# An antibody Fv against a Listeria DUF1433 protein

The starting design was an antibody Fv modelled against a DUF1433 domain-containing protein from Listeria, with both variable domains touching the target. All structures and changes in binding described here were computed, and none was checked by experiment.

Target: MKQQQTKNLEATILKTEQPRIEKYLTYNYVGIHDVTLTGSHTNPTGVIHIAGYVNDNPTLTFDAGIYDDHFETALDPTSKDFPLLKNKDRSVKTVSEIEAEEKAK

Starting design: VH: QVQLQQSGPRLVRPSQTLSLTCAISGDSVNKLESVWSWIRQSPSRGLEWLGRTFYTFQGRNDYAVSVKSRITVNPDTSRNQFTLQLNSVTPEDTALYYCARNGQGPRAYGFAYWGQGTLVTVSS VL: QSALTQPASVSGSPGQSITISCTGTSSDVGRLGHLSWYQQHPDKAPKVLLYDVDNRASGVSSRFSGSKSGNTASLTISGLQAEDQADYHCSSPASKDAHVFGGGTKLTVL

Predicted complex (target, then binder):
Amino acid sequence: MKQQQTKNLEATILKTEQPRIEKYLTYNYVGIHDVTLTGSHTNPTGVIHIAGYVNDNPTLTFDAGIYDDHFETALDPTSKDFPLLKNKDRSVKTVSEIEAEEKAK
Amino acid sequence: QVQLQQSGPRLVRPSQTLSLTCAISGDSVNKLESVWSWIRQSPSRGLEWLGRTFYTFQGRNDYAVSVKSRITVNPDTSRNQFTLQLNSVTPEDTALYYCARNGQGPRAYGFAYWGQGTLVTVSS
Amino acid sequence: QSALTQPASVSGSPGQSITISCTGTSSDVGRLGHLSWYQQHPDKAPKVLLYDVDNRASGVSSRFSGSKSGNTASLTISGLQAEDQADYHCSSPASKDAHVFGGGTKLTVL
């Protein structure tokens, strides 16, 4: 019973966060064509981490941490060949910043 | 044994660029688990995180919303240091500036190592 | 102004226990699961005491402990000593900035 509730919660988290992670990756990284989430876990500090890969290539992996209510910006590539950030100054925009820009259009 | 030594001018005129340097010993600025931040402190705003630079498989910078349009943090692996540039300063940028390092990588939230602080006054 | 609210001051006598609160005032700081605490003596840089709510940093006395309930984290100092007189700051990740700090609390030891 608790294992099924955990799997239902995981499926809900992945469904909720998928569009946010897709928006973040597409806006901030060069050449993102698709995003696949592969699972989640909660680390000992209570932070939910979502694993995935991009461009239908399971070697182009990332880890996305949820340090607040929803994913915003805490995403780290976990493979050396992961697509590069668009900005040469190495900066990113958060999902909330991207959403605000979209609404202003 | 990680030590952070700050340097830079203590007086900057309004509209100019504030530039500070944090020299690192006992660690490397490009070490994968290390995160390098600038933090400032003033009587009116208390402690304010300004920005950070770190490496995973790529370099990454994050900046506070309040300064994002004016700030740059640059790592320099050849000199083992990182710098703060804050453009177009006003008297509201007068503060005690610190550099700091996280103790447990980019996902950890403890600033375990701090520079000695540099009081920067923005005045004509 | 800050998304984290601390009392401006607290006081206690030597040997007593005191508690300093840090309350999240917006959704930006959420659950406070990664809240850290810093001690700052006059003219010194802050020194980390606790991270992730209740984990003591290396070399920090067991007199310092942390807890969290709802949107409020607490730093408790037991066996209060004169050298504990300092400013205390909390910090948490936030959704827009990587870190935010509370306004600080001045602890006076009478």
């Amino acid at each position: 019973m608790k294992q099924q509730q955990t799997k239902n919660l995981e499926a809900t988290i992945l469904k909720t966060e998928q569009p946010r992670i897709e928006k973040y990756l597409t806006y901030n990284y060069v050449g993102i064509h698709d995003v696949t989430l592969t699972g989640s876990h909660t680390n000992p500090t209570g932070v939910i981490h979502i694993a995935g890969y991009v461009n239908d290539n399971p070697t182009l992996t990332f880890d996305a941490g949820i340090y607040d209510d929803h994913f915003e910006t805490a995403l780290d590539p976990t493979s050396k060949d992961f697509p590069l950030l668009k900005n040469k100054d190495r900066s990113v925009k958060t999902v909330s910043e991207i959403e605000a820009e979209e609404k202003a259009k | 044994q990680v030590q952070l030594q700050q340097s830079g001018p203590r007086l900057v005129r309004p509209s100019q660029t504030l530039s500070l340097t944090c020299a690192i010993s006992g660690d490397s600025v490009n070490k994968l688990e290390s995160v390098w931040s600038w933090i400032r402190q003033s009587p009116s705003r208390g402690l304010e995180w300004l920005g950070r630079t770190f490496y995973t498989f790529q370099g990454r910078n994050d900046y506070a919303v309040s300064v994002k349009s004016r700030i740059t943090v640059n790592p320099d692996t050849s000199r083992n240091q990182f710098t703060l540039q804050l453009n177009s300063v006003t008297p509201e940028d007068t503060a005690l500036y610190y550099c700091a390092r996280n103790g447990q990588g980019p996902r950890a939230y403890g600033f375990a190592y701090w520079g000695q602080g540099t009081l920067v006054t923005v005045s004509s | 102004q800050s998304a984290l609210t601390q009392p401006a001051s607290v006081s206690g006598s030597p040997g007593q226990s005191i508690t300093i609160s840090c309350t999240g005032t917006s959704s930006d700081v959420g659950r406070l699961g990664h809240l850290s605490w810093y001690q700052q003596h006059p003219d010194k840089a802050p020194k980390v005491l606790l991270y992730d709510v209740d984990n003591r940093a290396s070399g920090v006395s067991s007199r310092f402990s942390g807890s969290k309930s709802g949107n409020t984290a607490s730093l408790t100092i037991s066996g209060l000593q004169a050298e504990d007189q300092a400013d205390y700051h909390c910090s948490s990740p936030a959704s827009k900035d990587a870190h935010v700090f509370g306004g600080g609390t001045k602890l006076t030891v009478l």

Binder residues carry H: or L: for the heavy or light chain, and target residues have no prefix. Numbering runs sequentially along each chain and follows no antibody scheme.

CDR-H2 lay along the target from T73 to R90, and the framework residues H:Y63 and H:K68 extended the contact to S91, V92 and E97. CDR-H3 met Y67 and D76. On the light chain, CDR-L1 reached T45, V47, Y67 and D68, while CDR-L3 touched D68 and E72.

## CDR-H2 and the light-chain periphery

With H:N61M + L:D52S in place, the starting design was predicted to remain by far the better binder. H:N61, in CDR-H2, had rested against R90 and hydrogen-bonded to the backbone of D89 and R90, whereas L:D52, in CDR-L2, had no steady partner. Methionine lacks asparagine's amide, a plausible cause, but the mutations came together and the variant had no reliable pose to inspect.

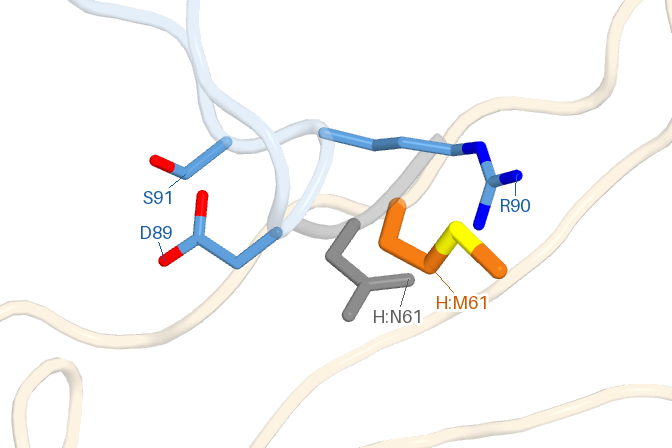
H:N61M beside D89, R90 and S91, with the old side chain gray, the new one orange and target residues blue. Dashes in these pictures mark polar contacts in a single prediction; some don't hold up in repeat predictions, and the text doesn't count them.

Grafting H:R60T onto the starting design greatly loosened its predicted grip. This CDR-H2 arginine had hydrogen-bonded to Y24, T73 and the backbone of T73 and L75. The variant could not be placed with confidence, but threonine is presumably much too short to span those partners.

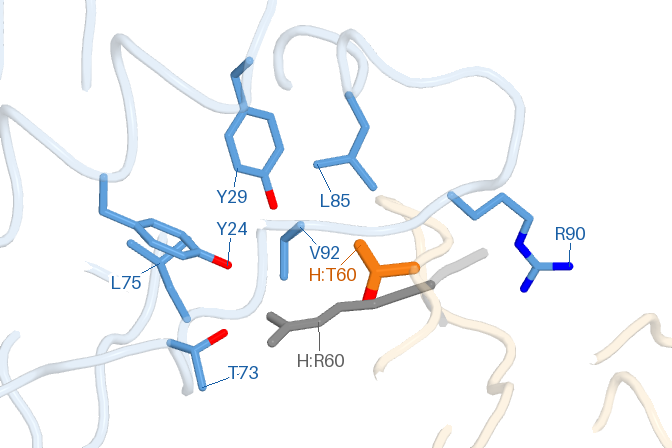
H:R60T overlaid on the earlier pose, near Y24, T73 and L75.

With H:N61W, the modelled association seemed to deteriorate sharply. No dependable pose emerged. A bulky indole probably cannot approach the D89 backbone in the way the small amide did.

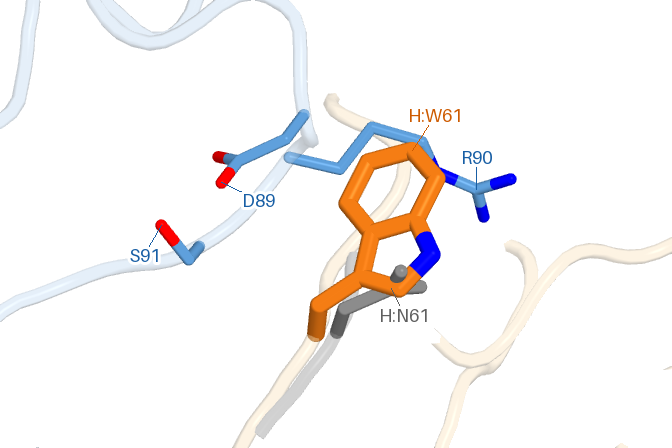
H:N61W overlaid on the earlier pose, beside D89, R90 and S91.

Following H:F57S, the binder was expected to bind less tightly. The phenyl ring, in CDR-H2, had lain across the loop formed by T78, S79 and K80. Serine would cover little of that surface, although its own placement was uncertain.

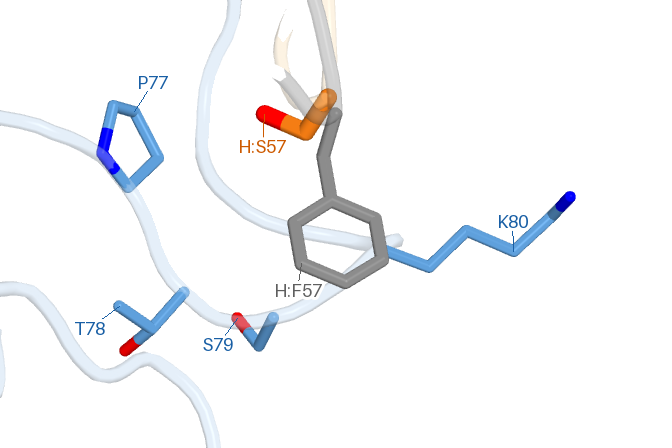
H:F57S beside T78, S79 and K80.

When H:N61L + L:S95G went in, the starting design was again the better predicted binder. L:S95, in CDR-L3, had touched D68 and E72, with a backbone hydrogen bond to D68. Leucine removes the amide at H:61, and glycine may make CDR-L3 more mobile. Either could have contributed, and the new contacts were unresolved.

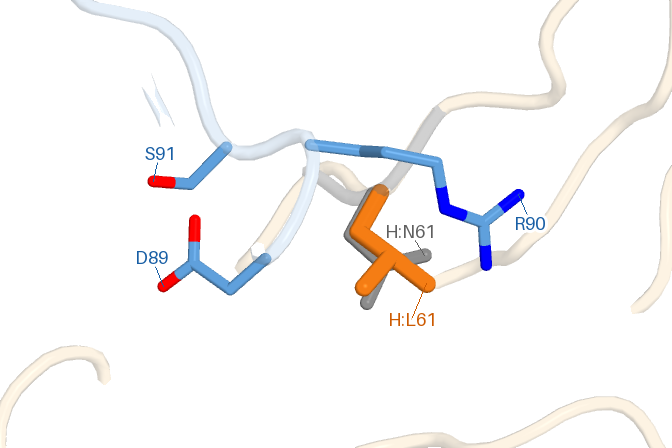
H:N61L beside D89, R90 and S91.

Introducing L:D52Y loosened the computed grip. The aspartate had made no consistent contact and the variant had no settled pose, so the contacts did not explain this result.

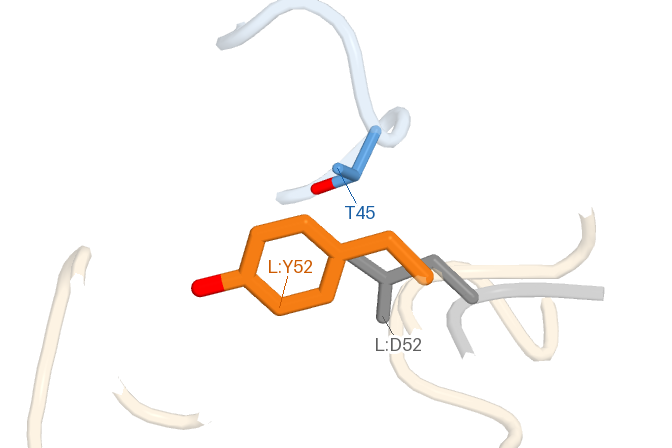
L:D52Y near T45.

## Around target R90

With H:G59V + H:Y109F, the predicted association seemed to improve, and this became the best design so far. H:G59, in CDR-H2, had only grazed L85 and R90. Valine sat against R90 and hydrogen-bonded to it through its own backbone. R90 also gained a bond from H:Q58 while losing those from H:T53 and H:F54, and H:R60 settled against L85.

In CDR-H3, H:F109 met Y67 as the tyrosine had, suggesting that this contact did not need the hydroxyl. The rearrangement around R90 makes valine the more tempting explanation, but neither mutation was tested alone. Both were carried forward.

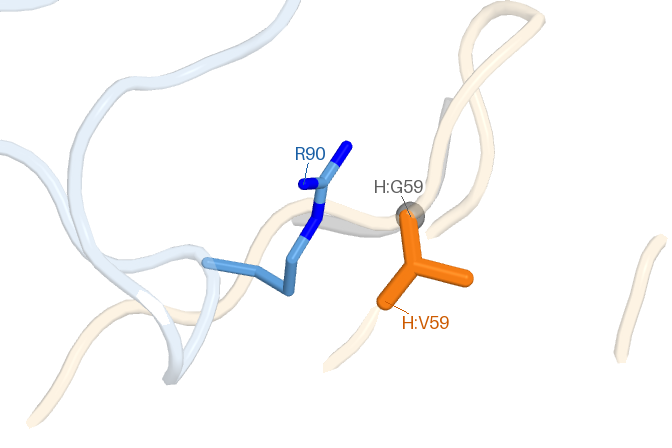
H:G59V beside R90.

Following H:F54L + H:Q58R, the binder was predicted to bind far less tightly than the best design so far. Within CDR-H2, H:F54 had only brushed D76, but H:Q58 had leaned on L84 and hydrogen-bonded to R90 and the backbone of P83 and L85. Arginine would bring extra length and a positive charge next to R90. That may have hurt, although the pose was uncertain and the leucine could share the blame.

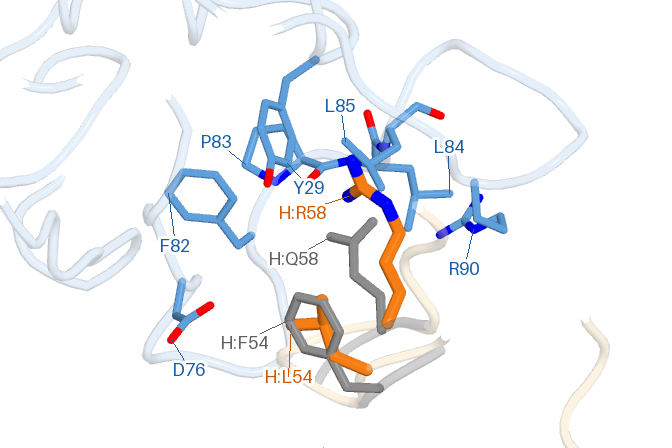
H:F54L + H:Q58R overlaid on the earlier pose, near D76, P83, L84, L85 and R90.

## CDR-H2 along the target loops, with CDR-L1 and CDR-L3

Once H:F57T was made, the best design so far remained much the stronger predicted binder. The variant found no clear placement. Like serine, threonine is small and polar, so both results suggest that the T78 to K80 loop favors a broad nonpolar face.

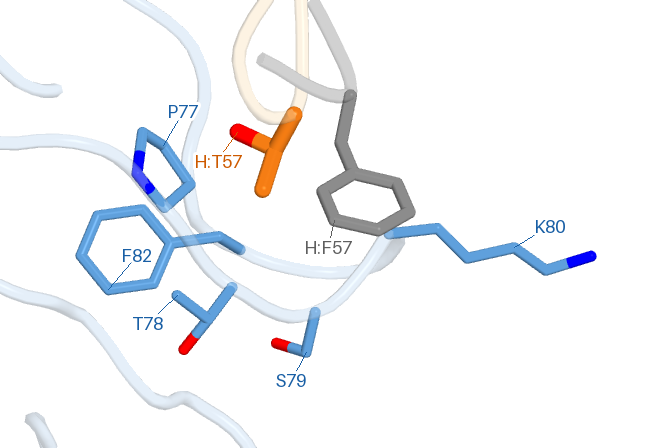
H:F57T overlaid on the earlier pose, beside T78, S79 and K80.

Grafting on H:Q58W + L:H34L severely loosened the modelled grip. Tryptophan probably could not reproduce glutamine's hydrogen bonds to P83, L85 and R90. L:H34, in CDR-L1, had been touching V47 and Y67, but with a paired mutation and no trustworthy pose, leucine's own effect remained unknown.

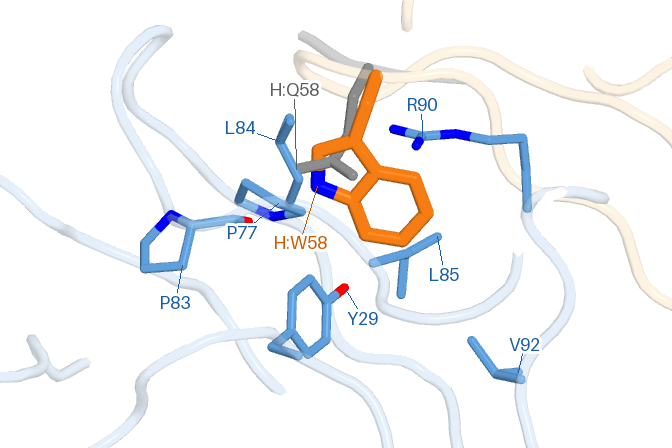
H:Q58W overlaid on the earlier pose, near P83, L84, L85 and R90.

With H:N61D, the computed association seemed to deteriorate badly. Aspartate has nearly the shape of asparagine, but its charged side chain cannot donate a hydrogen bond to the D89 backbone and may be repelled by that acidic residue. Although no pose was secure, the result suggests that suitable size alone was insufficient.

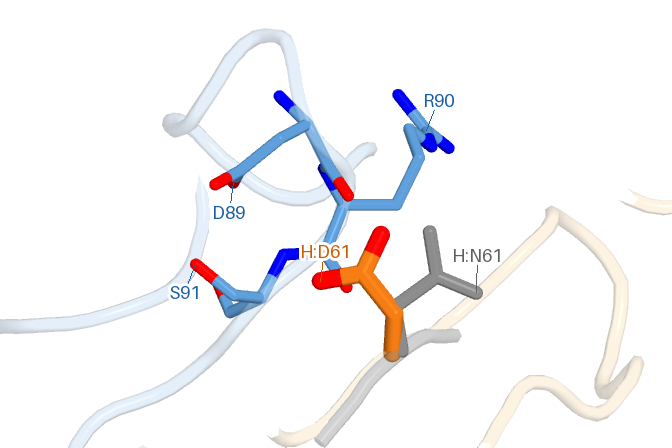
H:N61D overlaid on the earlier pose, beside D89, R90 and S91.

Following H:N61Y, binding was expected to be much weaker. The complex was poorly defined. Tyrosine can donate a hydrogen bond, but its hydroxyl probably lies too far out to replace the amide beside D89.

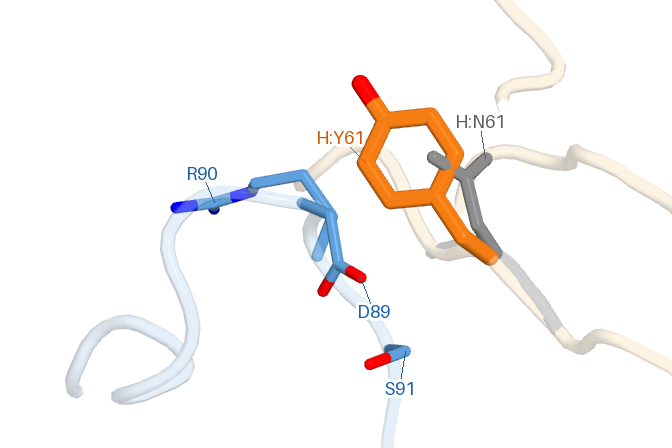
H:N61Y overlaid on the earlier pose, beside D89, R90 and S91.

When H:R60K + L:S95N was tried, the best design so far kept a wide predicted lead. In that design, L:S95 only skimmed T94, while H:R60 bonded to Y24 and T73 and lay against L85 and V92. Lysine keeps the charge but lacks the flat guanidinium that can engage several acceptors at once. That is a likely cause, though it was not isolated and the new geometry was unclear.

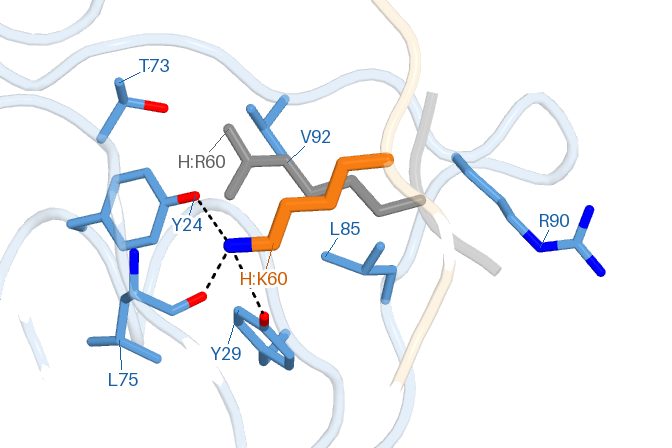
H:R60K among Y24, T73, L85 and V92.

Adding H:N61L alone greatly loosened the predicted grip. No firm pose resulted, but here leucine was harmful without any light-chain mutation. It is roughly asparagine's size, which again points to the lost hydrogen bonding at the D89 loop.

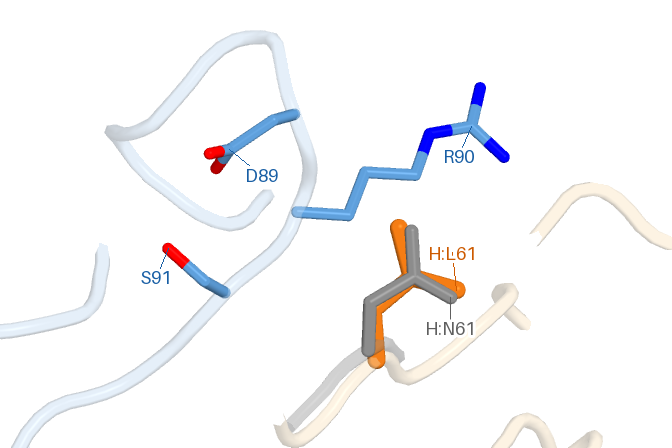
H:N61L near D89, R90 and S91.

With H:F57Y + H:N61L, the modelled association seemed to deteriorate steeply. Tyrosine retains the ring that had covered T78, S79 and K80, but its contacts could not be established. Since H:N61L was enough for a large loss, this variant said little about the added hydroxyl.

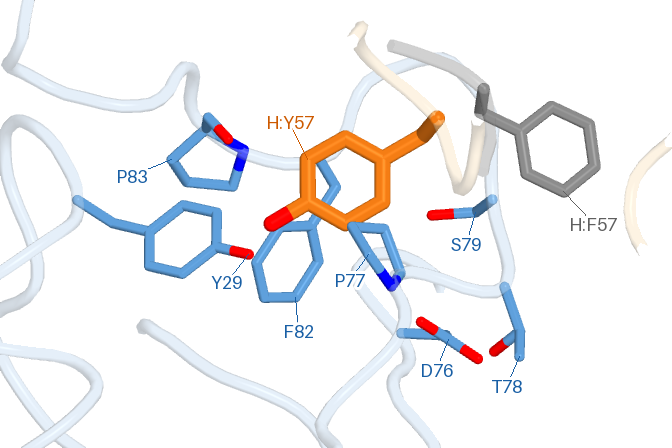
H:F57Y overlaid on the earlier pose, near P77, T78, S79 and F82.

## Around target D76 and Y67

Following H:F54Y, the binder was predicted to hold far less tightly. The phenylalanine had made only glancing contact with D76, and no convincing pose emerged, so the contacts left the size of this loss unexplained.

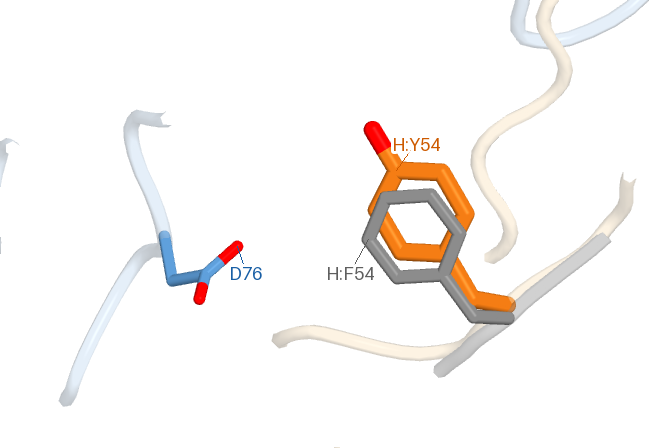
H:F54Y overlaid on the earlier pose, near D76.

When H:R107S went in, the best design so far was computed to be much the better binder. This CDR-H3 arginine had lain against Y67 and A74 and formed a salt bridge with D76, on a target strand. The variant's placement was doubtful, but serine has neither the reach nor the charge, and probably gave up both kinds of contact.

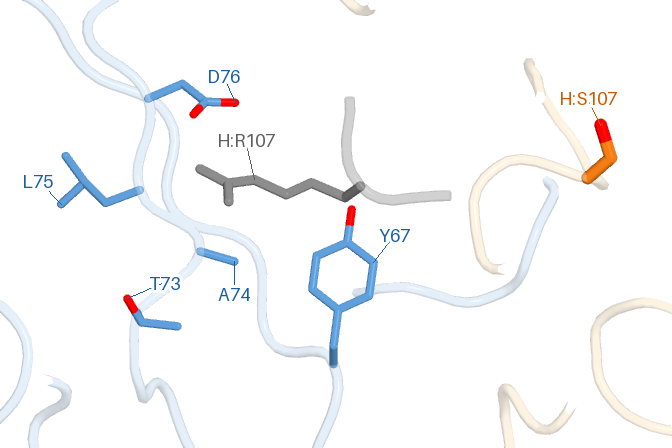
H:R107S overlaid on the earlier pose, near Y67, A74 and D76.

Grafting L:H34I onto the best design so far greatly improved its predicted grip, and the mutation was kept. Histidine had touched V47 and Y67, whereas isoleucine fitted against T45 and Y67. Nearby, L:L32 gained contact with G46 and L:R31 recovered a hydrogen bond to the D68 backbone. Farther away, H:Q58 now met P77.

A branched, nonpolar side chain plausibly suits the methyl group of T45 and the ring of Y67 better than a polar imidazole, letting CDR-L1 seat more closely. The similar leucine had been tried only alongside H:Q58W, which could have masked any benefit.

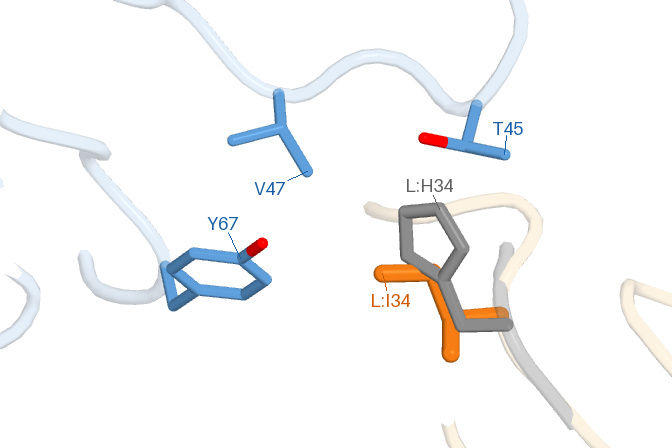
L:H34I near T45, V47 and Y67, with the earlier binder overlaid on the variant's pose.

## The whole interface

The best design overall carried H:G59V + H:Y109F + L:H34I. It was predicted to bind far better than the starting design, and its interface was modelled with confidence.

Final design: VH: QVQLQQSGPRLVRPSQTLSLTCAISGDSVNKLESVWSWIRQSPSRGLEWLGRTFYTFQVRNDYAVSVKSRITVNPDTSRNQFTLQLNSVTPEDTALYYCARNGQGPRAFGFAYWGQGTLVTVSS VL: QSALTQPASVSGSPGQSITISCTGTSSDVGRLGILSWYQQHPDKAPKVLLYDVDNRASGVSSRFSGSKSGNTASLTISGLQAEDQADYHCSSPASKDAHVFGGGTKLTVL

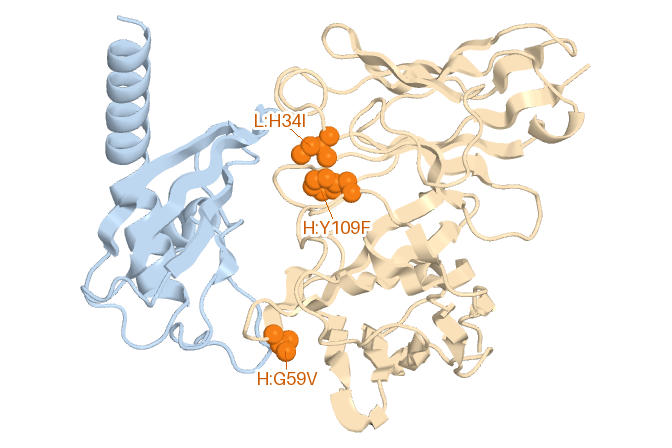
The whole final complex, with the target pale blue, the binder pale orange and side chains that differ from the start as orange spheres.

The predictions favored a CDR-H2 that combines close packing with precisely placed hydrogen bonds, many to the target's backbone. That meant a phenyl ring at H:57 over T78 to K80, glutamine at H:58 between the P83 loop and R90, arginine at H:60 reaching Y24 and T73, and asparagine at H:61 beside D89. Around Y67, they favored arginine at H:107, paired with D76, and nonpolar isoleucine at L:34. Valine at H:59 against R90 and phenylalanine at H:109 against Y67 were supported as a pair.

They disfavored every replacement tried at H:61, short polar residues at H:57, H:60 and H:107, and tyrosine at H:54 or L:52, even though those last positions had made little contact when tested. Lysine at H:60 and larger residues at H:58 also looked unfavorable, but that evidence came only from paired mutations.